# Fitting a minibinder to an ABM domain-containing protein

This site on an ABM domain-containing protein posed a mixed chemical problem. One helical stretch, rich in proline, offered mostly nonpolar surface. Another combined acidic and polar side chains with exposed leucine, and ran into a loop with accessible backbone. A binder had to cover the greasy parts without burying charges that lacked partners.

Target sequence: MDHFVAYLDTSEVRSGKLEELKAAMAELAEFVEQNEPRIISYSVWFSEDGSTMSVLHFHPDLASLEFHMKVAGPRFPPVAPLIKMKTIEVFGRPSEDLVAQLREKAQLLGTGTVIVRDVHAGFARFARGRFSVP

Starting minibinder, 92 residues: SEAERSERIVRIMRARGSFRLEQLDASANDAEALAVMLENLEEYREERQAQLPSLSPSEARLERASLKLVRRIMEMIRMQLEEHEEEEEEEQ

Folding the sequences together gives this model.
């Protein structure tokens, strides 16, 4: 393990569900912060018109992402009525078992599409801290 | 190879089961969440079945094995939805 792992899922927001989804995702982000001590970053993003949501994680290794699937997993199904998940992208070298778990998440929450991307070049300098919310 | 990796992934999915039962349990999920997940799986299955004729024989075999796992997950969700229906009838 010689590099960090990034994860990005992207979903359509179901009609009329934006405010409920924002509240649910704020609670989930707090849960992740409180219960996953090794995760580097977990953040939730919305497009300007609120029609698309992206959830972005940075992990020091694959074990941290696997831990996320285990401890946050029970909180994924309740989000299903609020979104239609389009893709999960993993930047790293996940095991076949982890890819299968991610595919199941994507199938339950949406279209079932999982994309794996491997490193070619780059670096990271992570800042630590919470987002400042206006 | 891609074909060998794909076969290993399907074999793992078959051997380990599909999703954690506690994540799909009626006591942990309301009927709306279960119904939406079932609808998503139905759409996924229909889309993948429509693509089968365009796949090579070896790709089609792997896809059919994957779709069998999807059908098993769908059956589990239907059973959990039935528990919600039974509970609603008893509470009336």
């Amino acid at each position: 393990m010689d590099h960090f792992v990034a994860y990005l899922d992207t979903s359509e927001v179901r009609s009329g569900k934006l405010e409920e989804l924002k509240a649910a995702m704020a609670e989930l982000a707090e849960f992740v912060e409180q219960n996953e001590p090794r995760i580097i970053s977990y953040s939730v993003w919305f497009s300007e018109d609120g029609s698309t949501m992206s959830v972005l994680h940075f992990h020091p290794d694959l074990a941290s992402l696997e831990f996320h699937m285990k401890v946050a997993g029970p909180r994924f199904p309740p989000v299903a009525p609020l979104i239609k998940m389009k893709t999960i992208e993993v930047f790293g070298r996940p095991s076949e078992d982890l890819v299968a778990q991610l595919r199941e998440k994507a199938q339950l929450l949406g279209t079932g599409t999982v994309i794996v991307r491997d490193v070619h070049a780059g670096f990271a300098r992570f800042a630590r801290g919470r987002f400042s919310v206006p | 190879s891609e074909a060998e990796r794909s076969e290993r992934i399907v074999r793992i999915m078959r051997a380990r089961g599909s999703f954690r039962l506690e994540q799909l349990d009626a006591s942990a999920n309301d009927a709306e969440a279960l119904a939406v997940m079932l609808e998503n799986l139905e759409e996924y299955r229909e889309e993948r079945q429509a693509q089968l004729p365009s796949l090579s024989p070896s790709e089609a075999r792997l896809e059919r094995a994957s779709l069998k796992l999807v059908r098993r997950i769908m059956e589990m969700i239907r059973m959990q939805l039935e528990e919600h229906e039974e509970e609603e009838e008893e509470e009336q």

All structures and binding outcomes described here were computed, not measured.

The starting binder laid helix 3 across the target's Pro77, Pro81, Gln107 and Leu108, while helix 1 reached the target's Glu96. Every swap below was made in the binder, on the running best.

## Candidate 1

Valine 36 to glutamate with methionine 37 to phenylalanine ranked far worse. These helix 3 residues had covered the target's Ala80 and Pro81, and its Pro77 and Leu108, respectively. The variant could not be placed reliably. A carboxylate against nonpolar surface and a rigid ring replacing a flexible chain were both plausible liabilities.

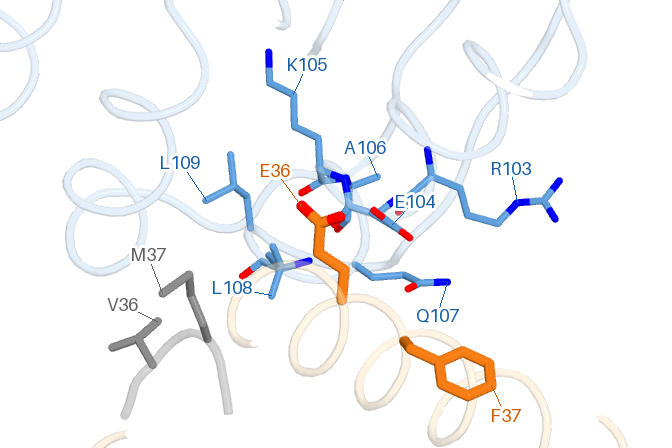
Valine 36 to glutamate and methionine 37 to phenylalanine overlaid on the earlier pose near target Gln107 and Leu108, with old side chains gray, new ones orange and target residues blue. Each close-up shows one of several predicted models, with close polar atoms joined by dashes; the text counts only contacts that most of the models share.

## Candidate 2

Phenylalanine 19 to lysine with glutamate 47 to arginine ranked better and became the running best. The loop residue Phe19 had rested on the target's Glu104 and Leu108, whereas lysine found no lasting partner. On helix 3, Arg47 hydrogen-bonded to the backbone of the target's Thr111, which glutamate had not engaged. Arginine's long reach and hydrogen-bond donors may have helped, though the swaps were not tested separately.

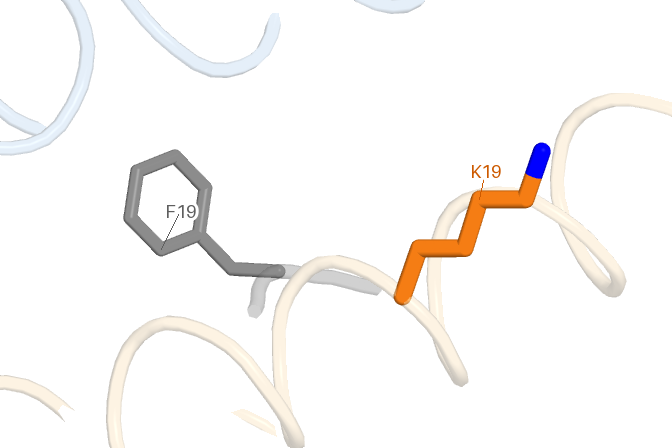
Phenylalanine 19 to lysine, with the old binder overlaid on the new pose and no target residue near enough to draw.

## Candidate 3

Isoleucine 9 to lysine, alanine 33 to valine, valine 36 to leucine and arginine 47 to asparagine made a far poorer predicted binder. No dependable pose emerged. Ile9, on helix 1, had touched the target's Glu96, and Arg47 had supplied the new backbone bond. Ala33 and Val36 had both met the target's Pro81, so enlarging them may have crowded that patch.

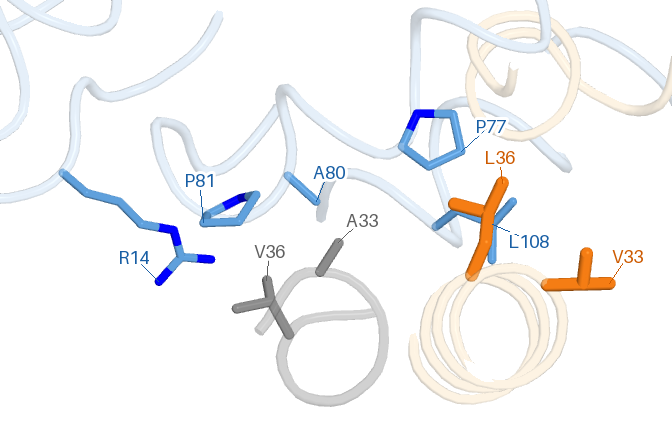
Alanine 33 to valine and valine 36 to leucine overlaid on the earlier pose near target Pro77, Ala80 and Pro81.

## Candidate 4

The calculation strongly disfavored arginine 16 to histidine, arginine 20 to tyrosine, asparagine 40 to tyrosine and arginine 47 to threonine together. The pose became uncertain. The arginines had met the target's Asp97 and Gln101, its Glu104, and its Thr111 backbone, respectively. Asn40, on helix 3, had hydrogen-bonded to the target's Leu108 backbone, a close polar fit that tyrosine probably could not reproduce.

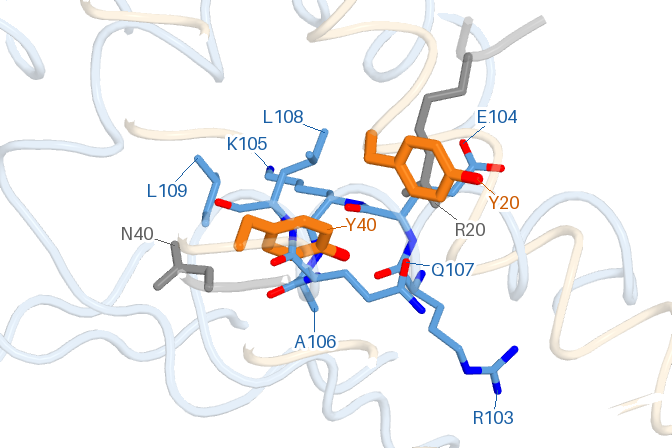
Asparagine 40 to tyrosine and arginine 20 to tyrosine overlaid on the earlier pose near target Glu104, Gln107 and Leu108.

## Candidate 5

Arginine 16 to histidine with valine 36 to threonine had a large negative predicted effect. Again the binder had no convincing placement. Histidine offered less reach and little charge where helix 1 faced the target's Asp97. Threonine kept valine's shape but would bring a hydroxyl to the target's Ala80 and Pro81. Either could have been responsible.

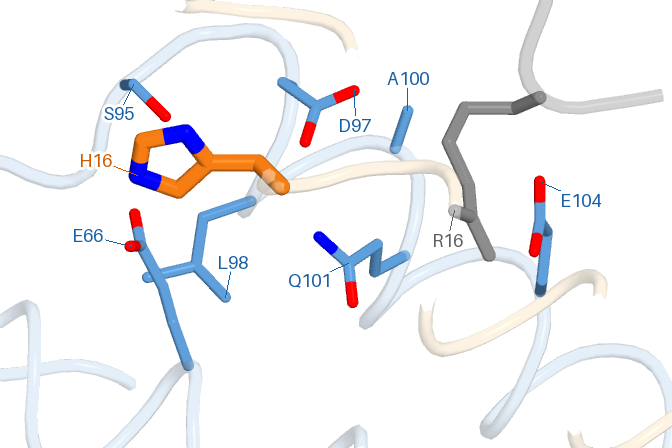
Arginine 16 to histidine overlaid on the earlier pose near target Asp97, Gln101 and Glu104.

## Candidate 6

Glutamine 23 to isoleucine, tyrosine 44 to valine, serine 66 to arginine and arginine 71 to glutamate were favored by the calculation, giving a new running best. On helix 2, Gln23 had lost steady contact by this stage, but isoleucine nestled against the target's Gly73, Phe76, Pro77 and Leu108. Covering that nonpolar patch was an attractive explanation, although no swap was isolated.

Val44, on helix 3, gave up tyrosine's hydrogen bond to the target's Gln107 but still leaned on that residue, and touched Thr111 instead of Gly112. On helix 4, Arg66 sat near the target's like-charged Arg103, and position 71 stayed out of contact. The binder's Met13, Ala26 and Ala33 also gained packing.

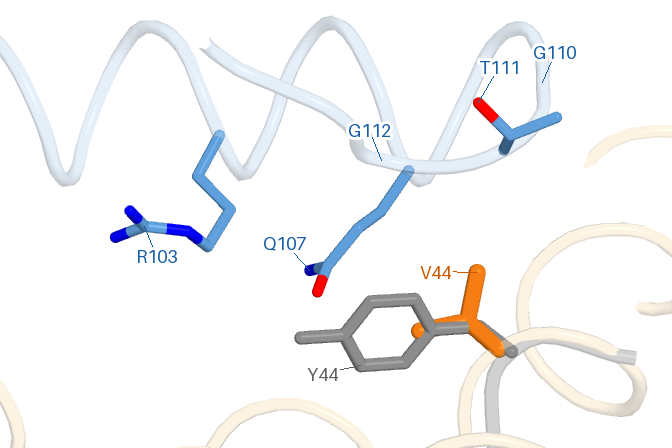
Tyrosine 44 to valine beside target Gln107, Thr111 and Gly112.

## Candidate 7

Alanine 26 to tyrosine with glutamate 32 to isoleucine ranked far worse. Position 26, on helix 2, still touched the target's Pro74, and position 32, on helix 3, its Pro81. However, the binder's Ile23, Ala33 and Asn40 each lost some packing. The new side chains may have disturbed the seating, but the contacts did not account for so large a fall.

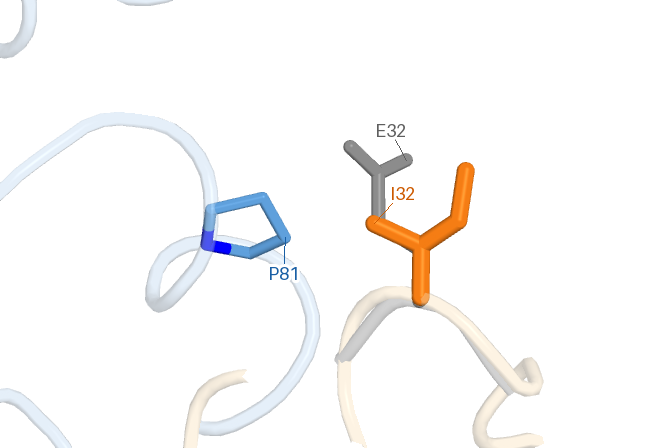
Glutamate 32 to isoleucine beside target Pro81.

## Candidate 8

Valine 70 to isoleucine with histidine 84 to threonine left the ranking essentially unchanged, and neither was kept. Both lay on helix 4. The longer Ile70 packed against the target's Gln107, which valine had only grazed, while the binder's position 84 remained unengaged. The extra contact brought no evident predicted benefit.

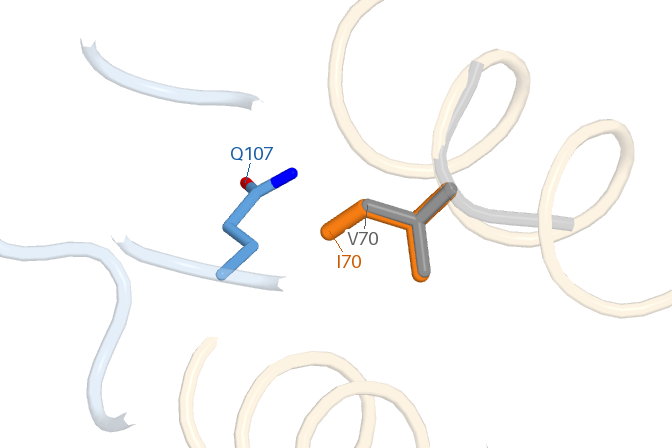
Valine 70 to isoleucine beside target Gln107.

## Candidate 9

The predicted effect of isoleucine 9 to asparagine with aspartate 30 to tryptophan was strongly negative. The pose shifted, and helix 1 lost its hold on the target's Glu96 through Arg5, position 9 and Ile12. The loop residue Asp30 had brushed the target's Pro78, but tryptophan found no stable contact. Asparagine, polar and a poor helix former, may have unsettled helix 1.

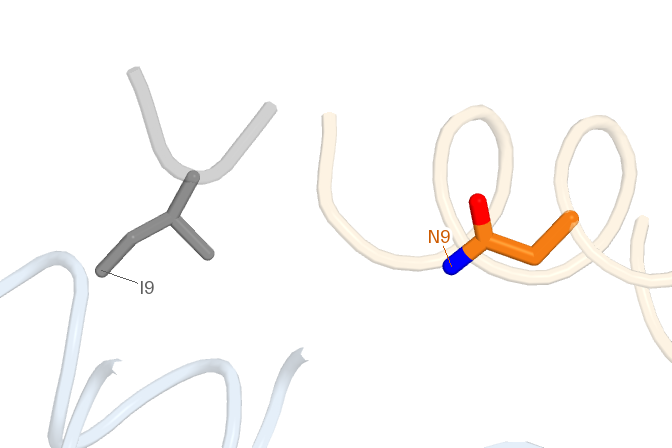
Isoleucine 9 to asparagine, with the old binder overlaid on the new pose and no target residue close enough to show.

## Candidate 10

Isoleucine 12 to glutamine, isoleucine 23 to glutamine, methionine 37 to tyrosine and arginine 72 to isoleucine produced a much poorer predicted binder. Position 12 let go of the target's Glu96 and Asp97, and position 23 left its nonpolar patch. Tyr37 kept methionine's partners and added the target's Ala80, while position 72, on helix 4, touched nothing steadily. The lost isoleucine packing probably outweighed the gains, including a salt bridge from Arg20 to the target's Glu104.

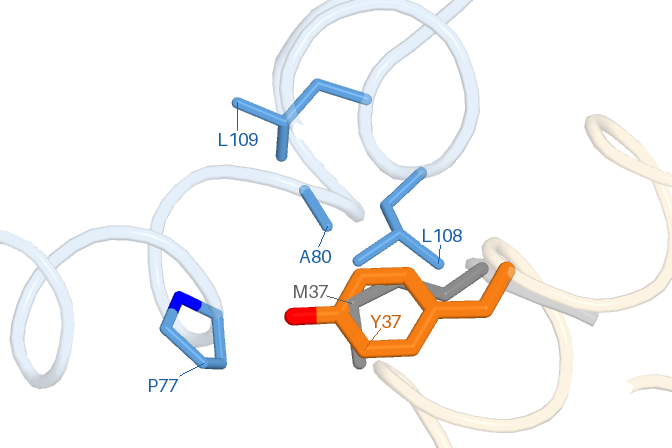
Methionine 37 to tyrosine beside target Pro77, Ala80 and Leu108.

## Candidate 11

Glutamate 22 to tryptophan with aspartate 30 to leucine was heavily disfavored. No reliable pose was found. Glu22, on helix 2, had made no steady contact, and Asp30 only a glancing one, so the contacts left this unexplained. Trading exposed acids for hydrophobic groups might have affected the binder's own fold.

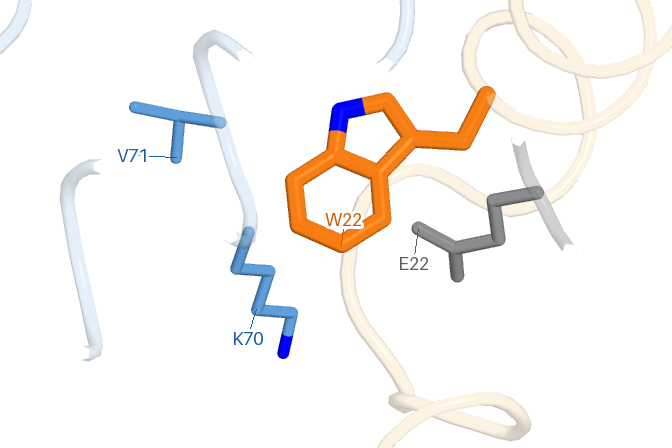
Glutamate 22 to tryptophan overlaid on the earlier pose near target Lys70 and Val71.

## Candidate 12

Glutamate 43 to threonine with arginine 48 to glutamate ranked about the same and was not carried forward. Helix 3 lost Glu43's salt bridge to the target's Lys84 and Arg48's hydrogen bond to its Gln107. It also shed the like-charge pairing of Arg48 with the target's Arg103. Either these effects offset each other or they mattered little.

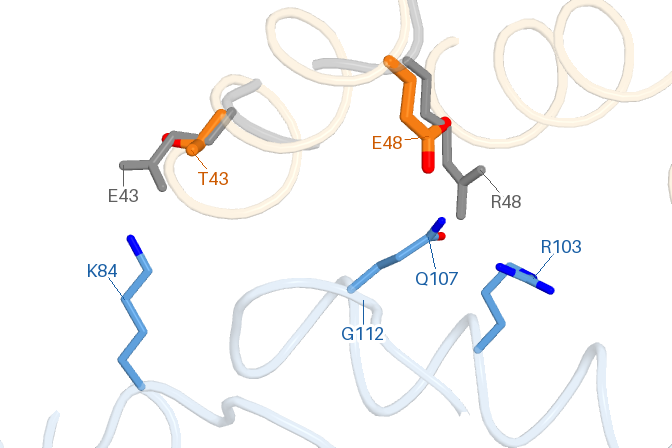
Arginine 48 to glutamate and glutamate 43 to threonine beside target Lys84, Arg103 and Gln107.

## Candidate 13

Serine 27 to arginine, valine 36 to isoleucine, leucine 41 to phenylalanine and arginine 48 to glutamine ranked much worse. Arg27, on helix 2, lost serine's light touch on the target's Pro77, and Gln48 only skimmed its Gln107. Ile36 and Phe41 kept their predecessors' partners, yet Ala33 lost the target's Pro77 and Asn40 its Lys84. Added bulk may have nudged helix 3 out of place.

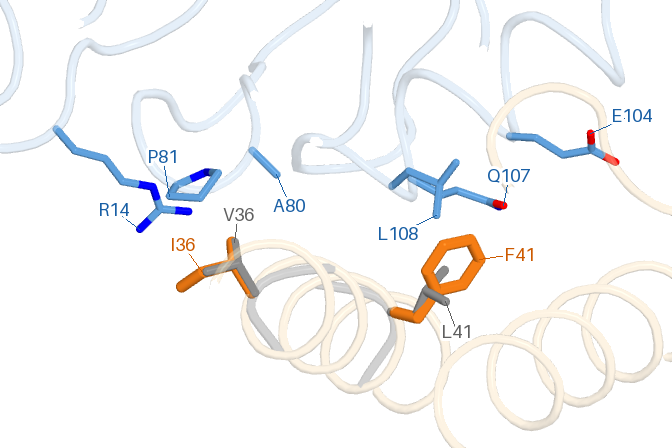
Valine 36 to isoleucine and leucine 41 to phenylalanine beside target Ala80, Pro81, Gln107 and Leu108.

## Candidate 14

Alanine 3 to glutamate, serine 27 to alanine, alanine 65 to valine and valine 70 to isoleucine had a roughly neutral predicted effect, so the running best stood. Ala27 settled on the target's Pro77, positions 3 and 65 stayed out of contact, and Ile70 this time merely grazed the target's Gln107. Helix 1 lost contacts with the target's Glu96, perhaps balanced by Lys19 reaching its Met69 and Gln101.

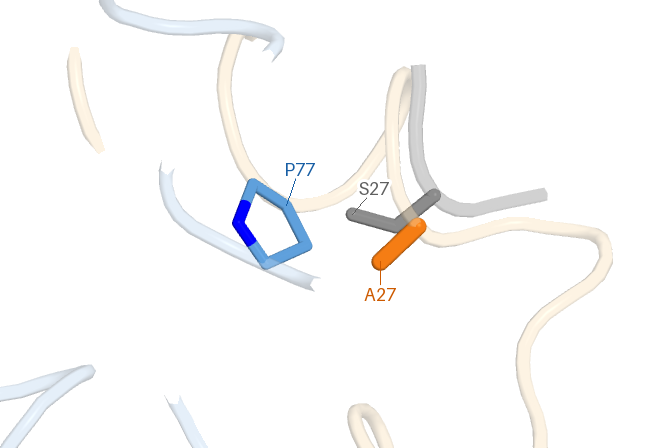
Serine 27 to alanine beside target Pro77.

## Candidate 15

Methionine 37 to tyrosine with valine 44 to tyrosine made a poorer predicted binder. Tyr37 touched the target's Gln107 and Leu108 but no longer its Pro77. Tyr44 returned to the target's Gly112 without recovering the original hydrogen bond to Gln107. Despite new hydrogen bonds from Arg20 and Asn40, the rings apparently fitted less well, and Arg16 lost its salt bridge to the target's Asp97.

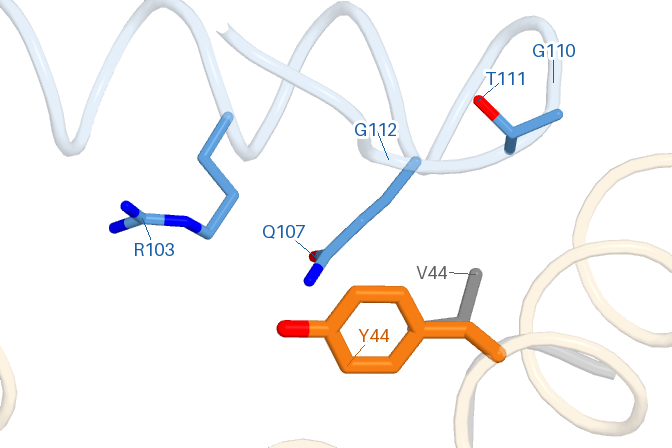
Valine 44 to tyrosine beside target Gln107, Thr111 and Gly112.

## Candidate 16

Isoleucine 23 to leucine with methionine 37 to leucine ranked far worse. Leu23 retained the target's Gly73 but lost Phe76, Pro77 and Leu108, while Leu37 kept methionine's partners. Salt bridges gained by the binder's Arg8 and Arg20 did not compensate. Since leucine is isoleucine's isomer, the lost packing suggested that shape mattered as well as hydrophobicity, though the swap at 37 may have contributed.

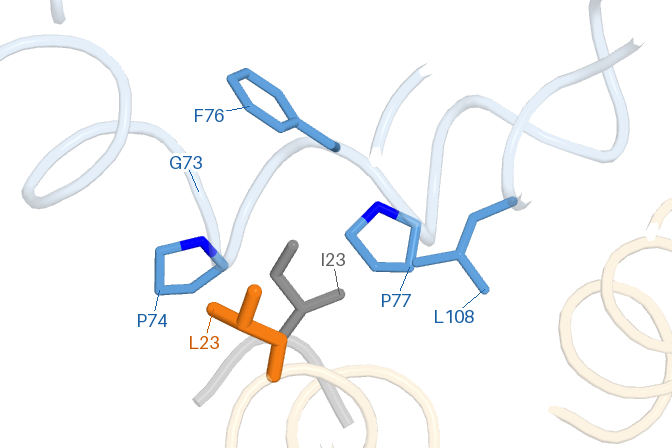
Isoleucine 23 to leucine beside target Gly73, Phe76, Pro77 and Leu108.

## What this target wants

Candidate 6 was the best overall, ranking far better than the start with a confidently predicted interface. It carried Lys19 and Arg47 from candidate 2, plus Ile23, Val44, Arg66 and Glu71.

Final sequence: SEAERSERIVRIMRARGSKRLEILDASANDAEALAVMLENLEEVRERRQAQLPSLSPSEARLERARLKLVERIMEMIRMQLEEHEEEEEEEQ

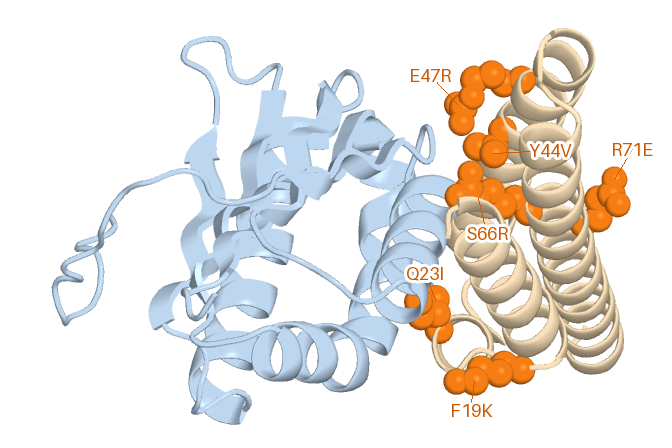
The final complex, with the target pale blue, the binder pale orange and side chains that differ from the start as orange spheres.

Because swaps always came in groups, preferences at single positions remained inferences. The predictions favored a closely fitted nonpolar center: branched Ile23 and flexible Met37 over the target's Pro77 and Leu108, Leu41 alongside, and compact Ala26, Ala33 and Val36 against its prolines. Every candidate altering position 23, 36 or 37 away from these residues ranked worse.

Around that center, the favored design used Asn40 and Arg47 to hydrogen-bond to the target's backbone at Leu108 and Thr111, with a small Val44 between them. On helix 1, Ile9 and Ile12 provided packing, and Arg16 paired with the target's Asp97 and Glu104. The binder's Glu43, Arg48 and Val70 appeared more negotiable.

The predictions argued against extra bulk or polarity over the prolines, aromatic rings at position 37, and large hydrophobic replacements for the binder's exposed acids. They also gave little reason to trade well-shaped central packing for additional salt bridges at the rim.